The target was the bacterial Cys-tRNA(Pro)/Cys-tRNA(Cys) deacylase.

Target sequence: MKDKKTHRTNATRILDGLGIKYEVLEYEVDESDLGAENVALKLGLSVSQTMKTIVLKGDKSGFFVCCLGGHREIDMKKLPEVTGDRDIETVPAERLQTLTGYVRGGVSPLGMKKKLRILVDSQILNEDSVSMSAGKRGLQLWLRPSDLVSATEGQVASFSKEKH

Starting nanobody, numbered sequentially along the chain: QVQLQESGGGLVQAGGSLKLSCTASGLTGKILFMGWFRQIARKKREFVASIDFSSGSINYLDSVKGRFIISRDDAKNTLYLQMNSLKPEDTAVYYCAALVTGPGSGSRLAQQYWGQGTQVTVSS

Predicted complex (target, then binder):
Amino acid sequence: MKDKKTHRTNATRILDGLGIKYEVLEYEVDESDLGAENVALKLGLSVSQTMKTIVLKGDKSGFFVCCLGGHREIDMKKLPEVTGDRDIETVPAERLQTLTGYVRGGVSPLGMKKKLRILVDSQILNEDSVSMSAGKRGLQLWLRPSDLVSATEGQVASFSKEKH
Amino acid sequence: QVQLQESGGGLVQAGGSLKLSCTASGLTGKILFMGWFRQIARKKREFVASIDFSSGSINYLDSVKGRFIISRDDAKNTLYLQMNSLKPEDTAVYYCAALVTGPGSGSRLAQQYWGQGTQVTVSS
């Protein structure tokens, strides 16, 4: 199919190579609001099914990645217990492309420029299917949470909290 | 076929204790993760506690930390949840979940499995 070739990304190549079933979801990018809540709205998905991918730096761990549902936020008091760090900070948006090869709003946990440790929030296992960035703004990949964990080689951990 | 069987639920007075068990059978590969989730009536199922089998890392929902203790018996492929100081708010159906790799040496693809659930009711 011609449209499948226009949707090929590093992430889709990895999923194809693993034999993982997924669907490509396309949405119109709103440059003024790249957040997972707006992506969920545009795709008609629950915000709990729309993953966000956050790159962080720990004082001992170096750079690593957290993947979690859009309805939650990282618990910065709990995450150091999971990683063994004393201090963890988010990576500024201007550093993302150098580290990952992706731009903000298009960061996939798959196909990053460098292989980073990936933590996957345990809450995502409650969903039958989730979406993650394909690595390009306007494209999401719809797949089972277990396939996301397998493809990313992610460690399942509990590091999120409810948003206020 | 991989199957998870929970047991140990029941009715208990507030302040009491229960111990849940989840036995995995029909394993196709390695267990990567096992955990407990609970569904409070008319709410989404929520994470309670887990073990990552590769690292041994244990995680708890904050509201149960210090009251619940997760453990495993690898010889029996069984996960336990010791629930102490139970509160009416802990009333839920408790589900066991696992990520298990497929057949074949070196398989990396895992599938997710759920048990049927066991009811825990904490009376005030």

All structures and binding outcomes below were computed, and none was measured.

In round 1, the binder's Asp52 was changed to Glu and Ser57 to Tyr, both in CDR2. Asp52 had rested against target Gln155, which Ser57 only grazed. The pair was predicted to hurt binding, and the starting design remained the baseline. Glu52 still lay against Gln155, while Tyr57 reached target Val82, contacting it and hydrogen bonding to its backbone. These contacts did not explain the decline, and the two mutations could not be separated.

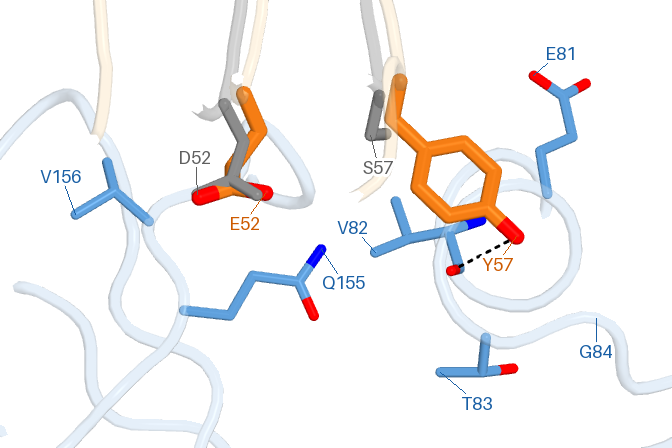
Asp52 to Glu and Ser57 to Tyr near target Val82 and Gln155, with old side chains in gray, new ones in orange and target residues in blue. These views use one predicted model apiece and draw its polar contacts as dashes; some don't hold up in repeat predictions, and the text doesn't count them.

Round 2 combined Ser57 to Thr with Leu99 to Ile. Ser57 lay at the edge of target Gln155, and Leu99, in CDR3, sat against Ser146 and Val149 of a target helix. With these mutations, predicted binding fell sharply, and neither was kept. Thr57 hydrogen bonded to Gln155, and Ile99 touched Val149 and Leu125 but not Ser146. The backbone hydrogen bond from binder Ala110 to target Ser150 also disappeared. Isoleucine branches closer to the backbone than leucine and may have unseated CDR3, although Thr57 could have contributed.

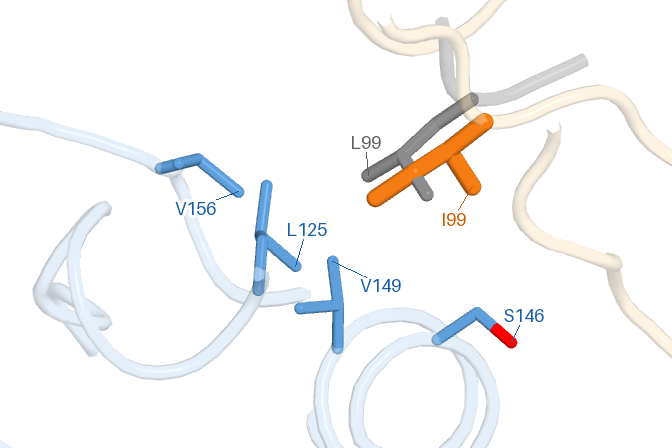
Leu99 to Ile with target Leu125, Ser146, Val149 and Val156.

Round 3 changed Asp52 to Lys and Ser55 to Glu. Both original CDR2 residues bordered target Gln155, Ser55 only faintly. Against the baseline, the variant was predicted to bind much more weakly and was discarded. It could not be placed reliably on the target, so no new contacts could be read. A long, positive side chain may have fitted poorly at position 52, or Glu55 may have been repelled by the target's nearby Glu153.

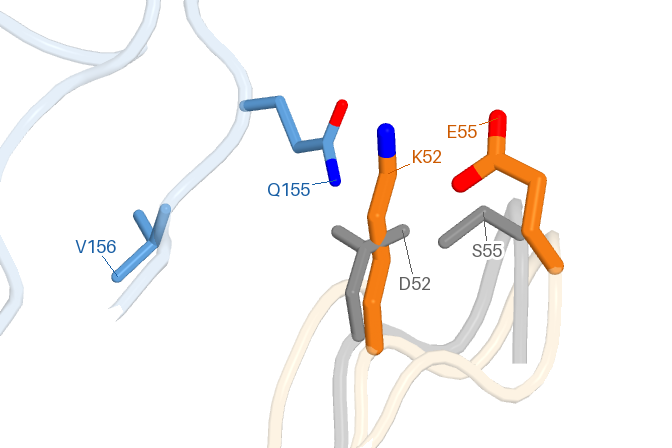
Asp52 to Lys and Ser55 to Glu, laid onto the baseline pose near target Gln155 and Val156.

Round 4 paired Asp52 to Phe with Gln112 to Leu. Asp52 adjoined target Gln155, while Gln112, in CDR3, touched target Leu125 and hydrogen bonded to its backbone. The change appeared to hurt predicted binding badly, and the baseline stood. No dependable binding mode emerged. Both mutations replaced a polar side chain with a hydrophobic one, and leucine could not supply the hydrogen bond of the glutamine amide, which was one possible cause.

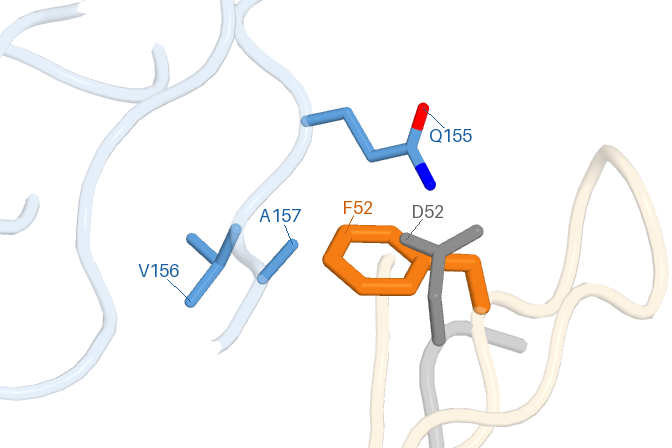
Asp52 to Phe with target Gln155, Val156 and Ala157.

Round 5 introduced Arg108 to Thr and Leu109 to Phe in CDR3. Arg108 had formed a salt bridge with target Glu153, and Leu109 had leaned on target Ile20. The variant's modelled grip was far looser than before, and it was dropped. Its position on the target was uncertain. Threonine lacks the charge and reach for the salt bridge, and the phenylalanine ring may also have been too bulky beside Ile20.

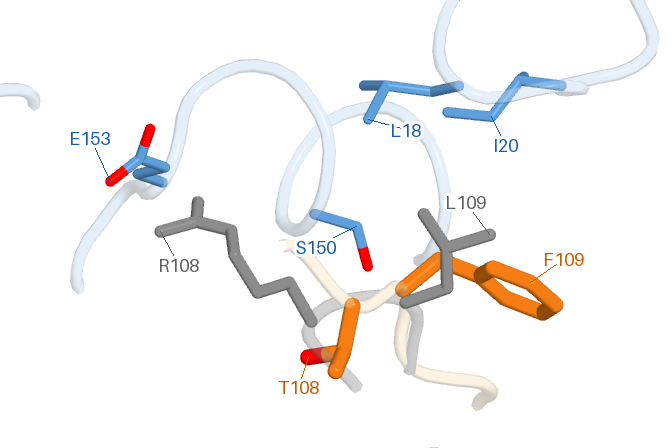
Arg108 to Thr and Leu109 to Phe, laid onto the baseline pose near target Leu18, Ile20, Ser150 and Glu153.

Round 6 tested Ser57 to His, at the marginal contact with target Gln155, together with Arg108 to His, at the salt bridge with target Glu153. In the prediction, the binder greatly underperformed the baseline, which was retained. The complex again had no trustworthy arrangement. Histidine is shorter than arginine and mostly uncharged at neutral pH, so a lost salt bridge could account for both this round and the previous one, though neither isolated position 108.

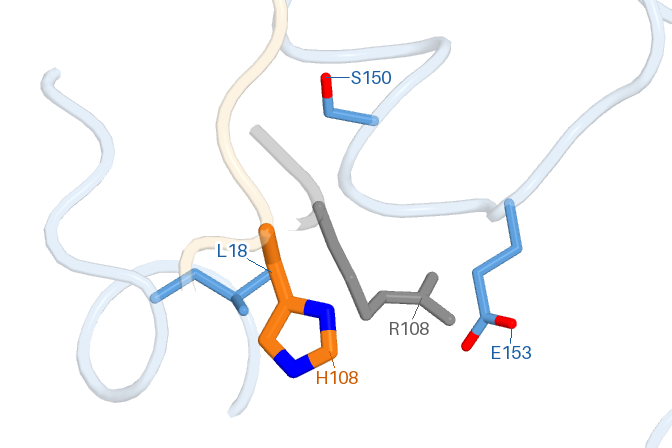
Arg108 to His, laid onto the baseline pose near target Leu18, Ser150 and Glu153.

Round 7 changed Asp52 to Asn and Leu99 to Met. The old residues touched target Gln155 and the Ser146 and Val149 pair, respectively. These mutations were predicted to harm binding severely and were not adopted. The nanobody docked differently, with Met99 against target Leu25 and Leu43, and Asn52 just brushing target Ser129 and Trp142. Although both substitutions were conservative, removing the charge at position 52 or the branched shape at position 99 may have undermined the original site.

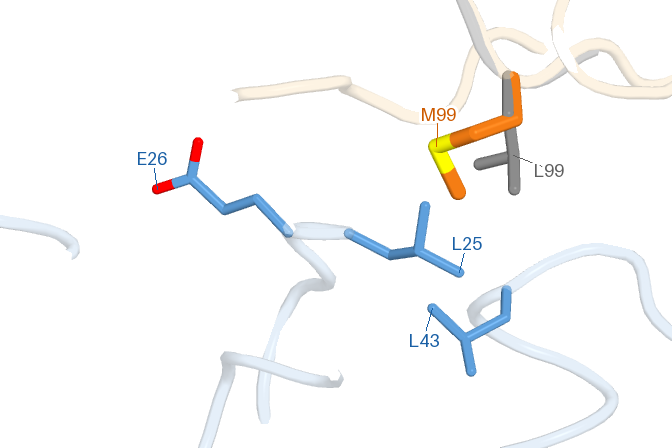
Leu99 to Met with target Leu25, Glu26 and Leu43, the old binder laid onto the new pose.

Round 8 made the single mutation Leu32 to Lys in CDR1, where the leucine had no persistent contact with the target. Predicted binding rose greatly, and the variant became the baseline. Lys32 had no persistent contact either, so direct interactions did not explain the gain. A polar residue may have suited this position better or altered how CDR1 presented the neighbouring Phe33.

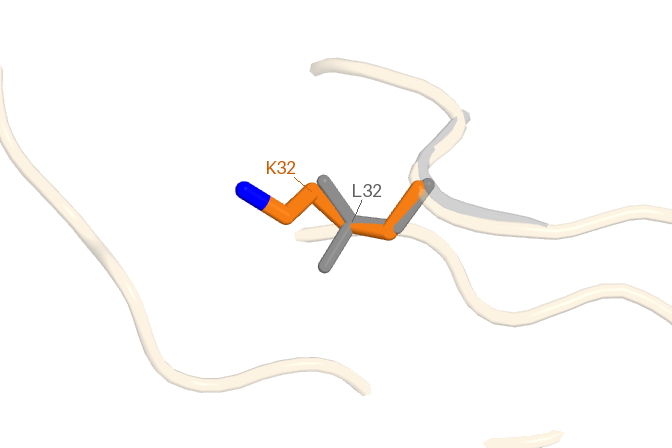
Leu32 to Lys, with no target residue close enough to be drawn.

Round 9 changed Ala110 to Gly in CDR3. The alanine's backbone had hydrogen bonded to target Ser150. Compared with the Lys32 baseline, the variant was expected to bind far more weakly and was set aside. No reliable complex was obtained. Glycine retains the backbone groups needed for that bond but is much more flexible, so a side chain here probably helped hold the loop in shape.

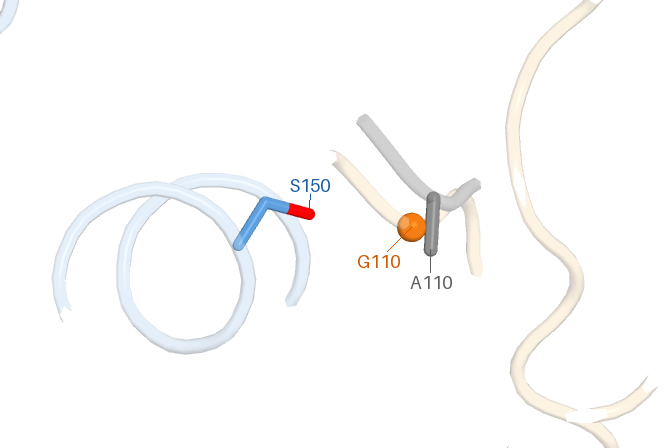
Ala110 to Gly, laid onto the baseline pose beside target Ser150.

Round 10 combined Leu109 to Ile with Ala110 to Tyr. Leu109 contacted target Ile20, and Ala110 made the backbone bond to target Ser150. The change helped predicted binding, and both mutations joined Lys32 in the baseline. Ile109 touched target Leu18 as well as Ile20, while Tyr110 kept the backbone bond and lay against Val149 and Ser150. Elsewhere in the binder, Lys32 gained a hydrogen bond to the backbone of target Gly154, Ser55 settled against target Gln155, and Ser57 hydrogen bonded to it. Arg108 lost a hydrogen bond to the backbone of target Ala151. Fuller coverage of the hydrophobic surface probably helped, but the credit belonged to the pair.

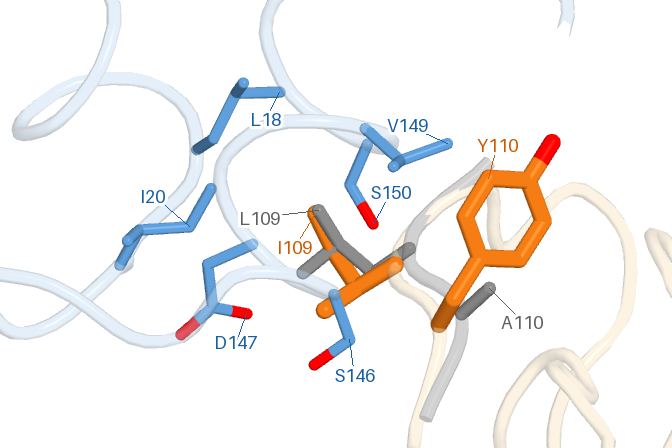
Leu109 to Ile and Ala110 to Tyr with target Leu18, Ile20, Ser146, Val149 and Ser150.

Round 11 introduced Tyr110 to Gly and Gln112 to Glu. Tyr110 covered target Val149 and Ser150, and Gln112 hydrogen bonded to the backbone of target Leu125. The modelled grip was much looser than that of the baseline, which stayed in place. The binder could not be positioned with confidence. Glycine at position 110 had already been damaging alone and may have sufficed here. Glutamate also lacks the amide donor of glutamine, but its share of the loss was unknown.

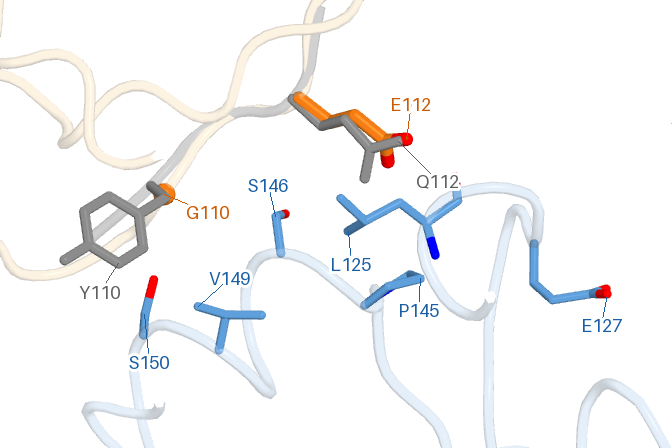
Tyr110 to Gly and Gln112 to Glu, laid onto the baseline pose near target Leu125, Glu127, Val149 and Ser150.

Round 12 changed Ser55 to Tyr and Gly106 to Thr. Ser55 now rested against target Gln155, whereas Gly106, in CDR3, had no lasting target contact. The binder outperformed the baseline in the prediction, and both mutations were carried forward. Tyr55 lay along target Gly154 and Gln155 and hydrogen bonded to the backbone of Glu153, while binder Asp62 drew closer to target Lys78. An uncharged ring with a hydroxyl donor plausibly suited the turn at Glu153 and Gly154. Thr106 made no lasting contact, but an effect through loop stiffening could not be excluded.

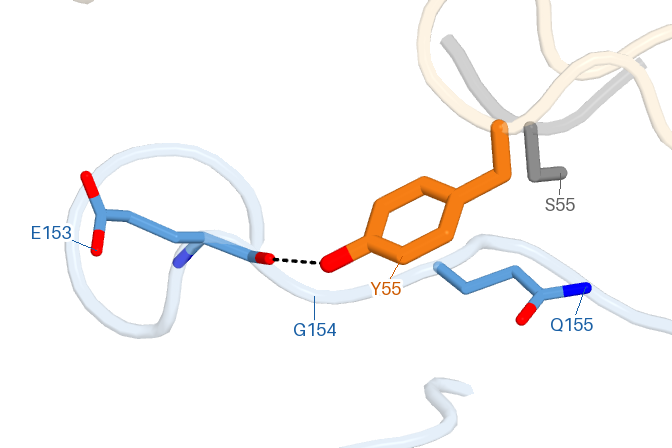
Ser55 to Tyr with target Glu153, Gly154 and Gln155.

Round 13 paired Lys32 to Arg with Leu99 to Arg. Lys32 hydrogen bonded to the backbone of target Gly154, and Leu99 sat among target Leu125, Ser146 and Val149. The mutations were predicted to hurt binding heavily and were rejected. No convincing docked structure resulted. Arg32 preserved the existing charge, whereas Arg99 put a large charged group into a mostly hydrophobic patch, making it the likelier, though unproven, cause.

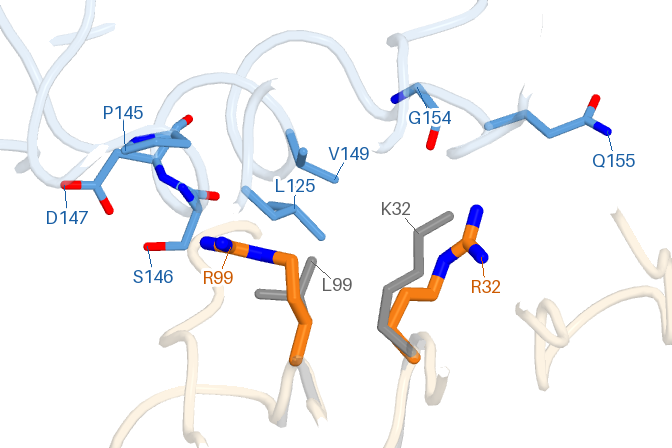
Lys32 to Arg and Leu99 to Arg, laid onto the baseline pose near target Leu125, Ser146, Val149 and Gly154.

Round 14 changed only Phe33 to Met, in CDR1, where the ring contacted target Leu125 and Val156. Predicted binding dropped steeply, so Phe33 was retained. Met33 touched the same residues, but binder Phe37 lost contact with target Ser122, and Arg108 lost a backbone hydrogen bond to target Ser150. The broad, rigid ring probably braced the surrounding interface in a way that a flexible chain could not.

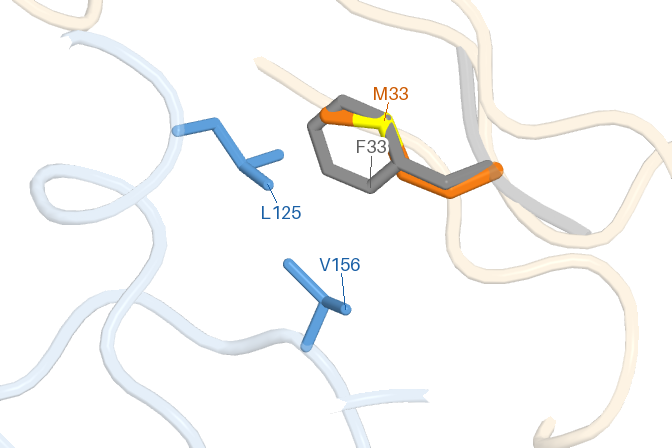
Phe33 to Met with target Leu125 and Val156.

Round 15 changed only Asp52 to Met. In this baseline, the aspartate hydrogen bonded to the backbone of target Val156. The variant was predicted to bind far more weakly, and the baseline was unchanged. Met52 lay against target Gln155 without that bond. The binder also lost the hydrogen bonds from Lys32 to target Gly154 and from Phe47 to target Gln123, along with the Phe37 contact to target Ser122. A short carboxylate apparently fitted this strand edge best. That reading agreed with the Glu, Lys, Phe and Asn variants, although each of those carried a second mutation.

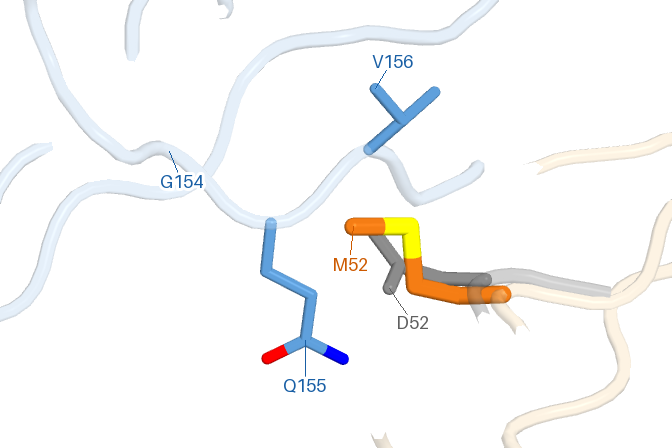
Asp52 to Met with target Gly154, Gln155 and Val156.

The best design was the round 12 variant, carrying Leu32 to Lys, Ser55 to Tyr, Gly106 to Thr, Leu109 to Ile and Ala110 to Tyr. It was predicted to bind far better than the starting nanobody, with a confidently modelled interface.

Final sequence: QVQLQESGGGLVQAGGSLKLSCTASGLTGKIKFMGWFRQIARKKREFVASIDFSYGSINYLDSVKGRFIISRDDAKNTLYLQMNSLKPEDTAVYYCAALVTGPGSTSRIYQQYWGQGTQVTVSS

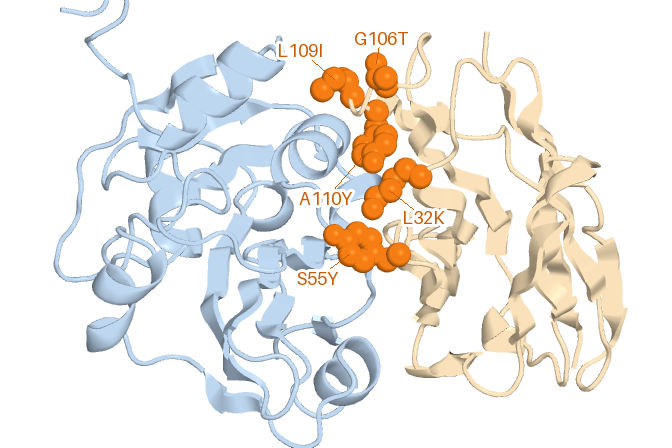
The final complex, with the target in pale blue, the binder in pale orange and side chains that differ from the start as orange spheres.

Overall, the predictions favored well-fitted hydrophobic side chains over the target's Leu125, Val149 and Val156, supplied by the binder's aromatic Phe33 and branched Leu99. They also favored Ile109 against target Leu18 and Ile20, together with Tyr110 along the helix bearing Ser150. The target stretch from Glu153 to Val156 was best served by polar partners: a short acid at binder position 52, tyrosine at 55, a small serine at 57 and arginine at 108. Lysine was strongly preferred to leucine at 32, and Gln112 provided a donor for the backbone of target Leu125. Framework contacts, including Phe37 and Arg45 with target Asn126, Phe47 with Ser122, Asp62 with Lys78 and Lys65 with Glu81, completed the modelled interface but were never varied.

The clearest changes to avoid, each tested alone, were glycine at binder position 110 and methionine at 33 or 52. Paired mutations argued less directly against replacing Ser57, Leu99, Arg108 or Gln112. Across these rounds, the predictions favored extending contact at the interface rim while leaving its central side chains intact.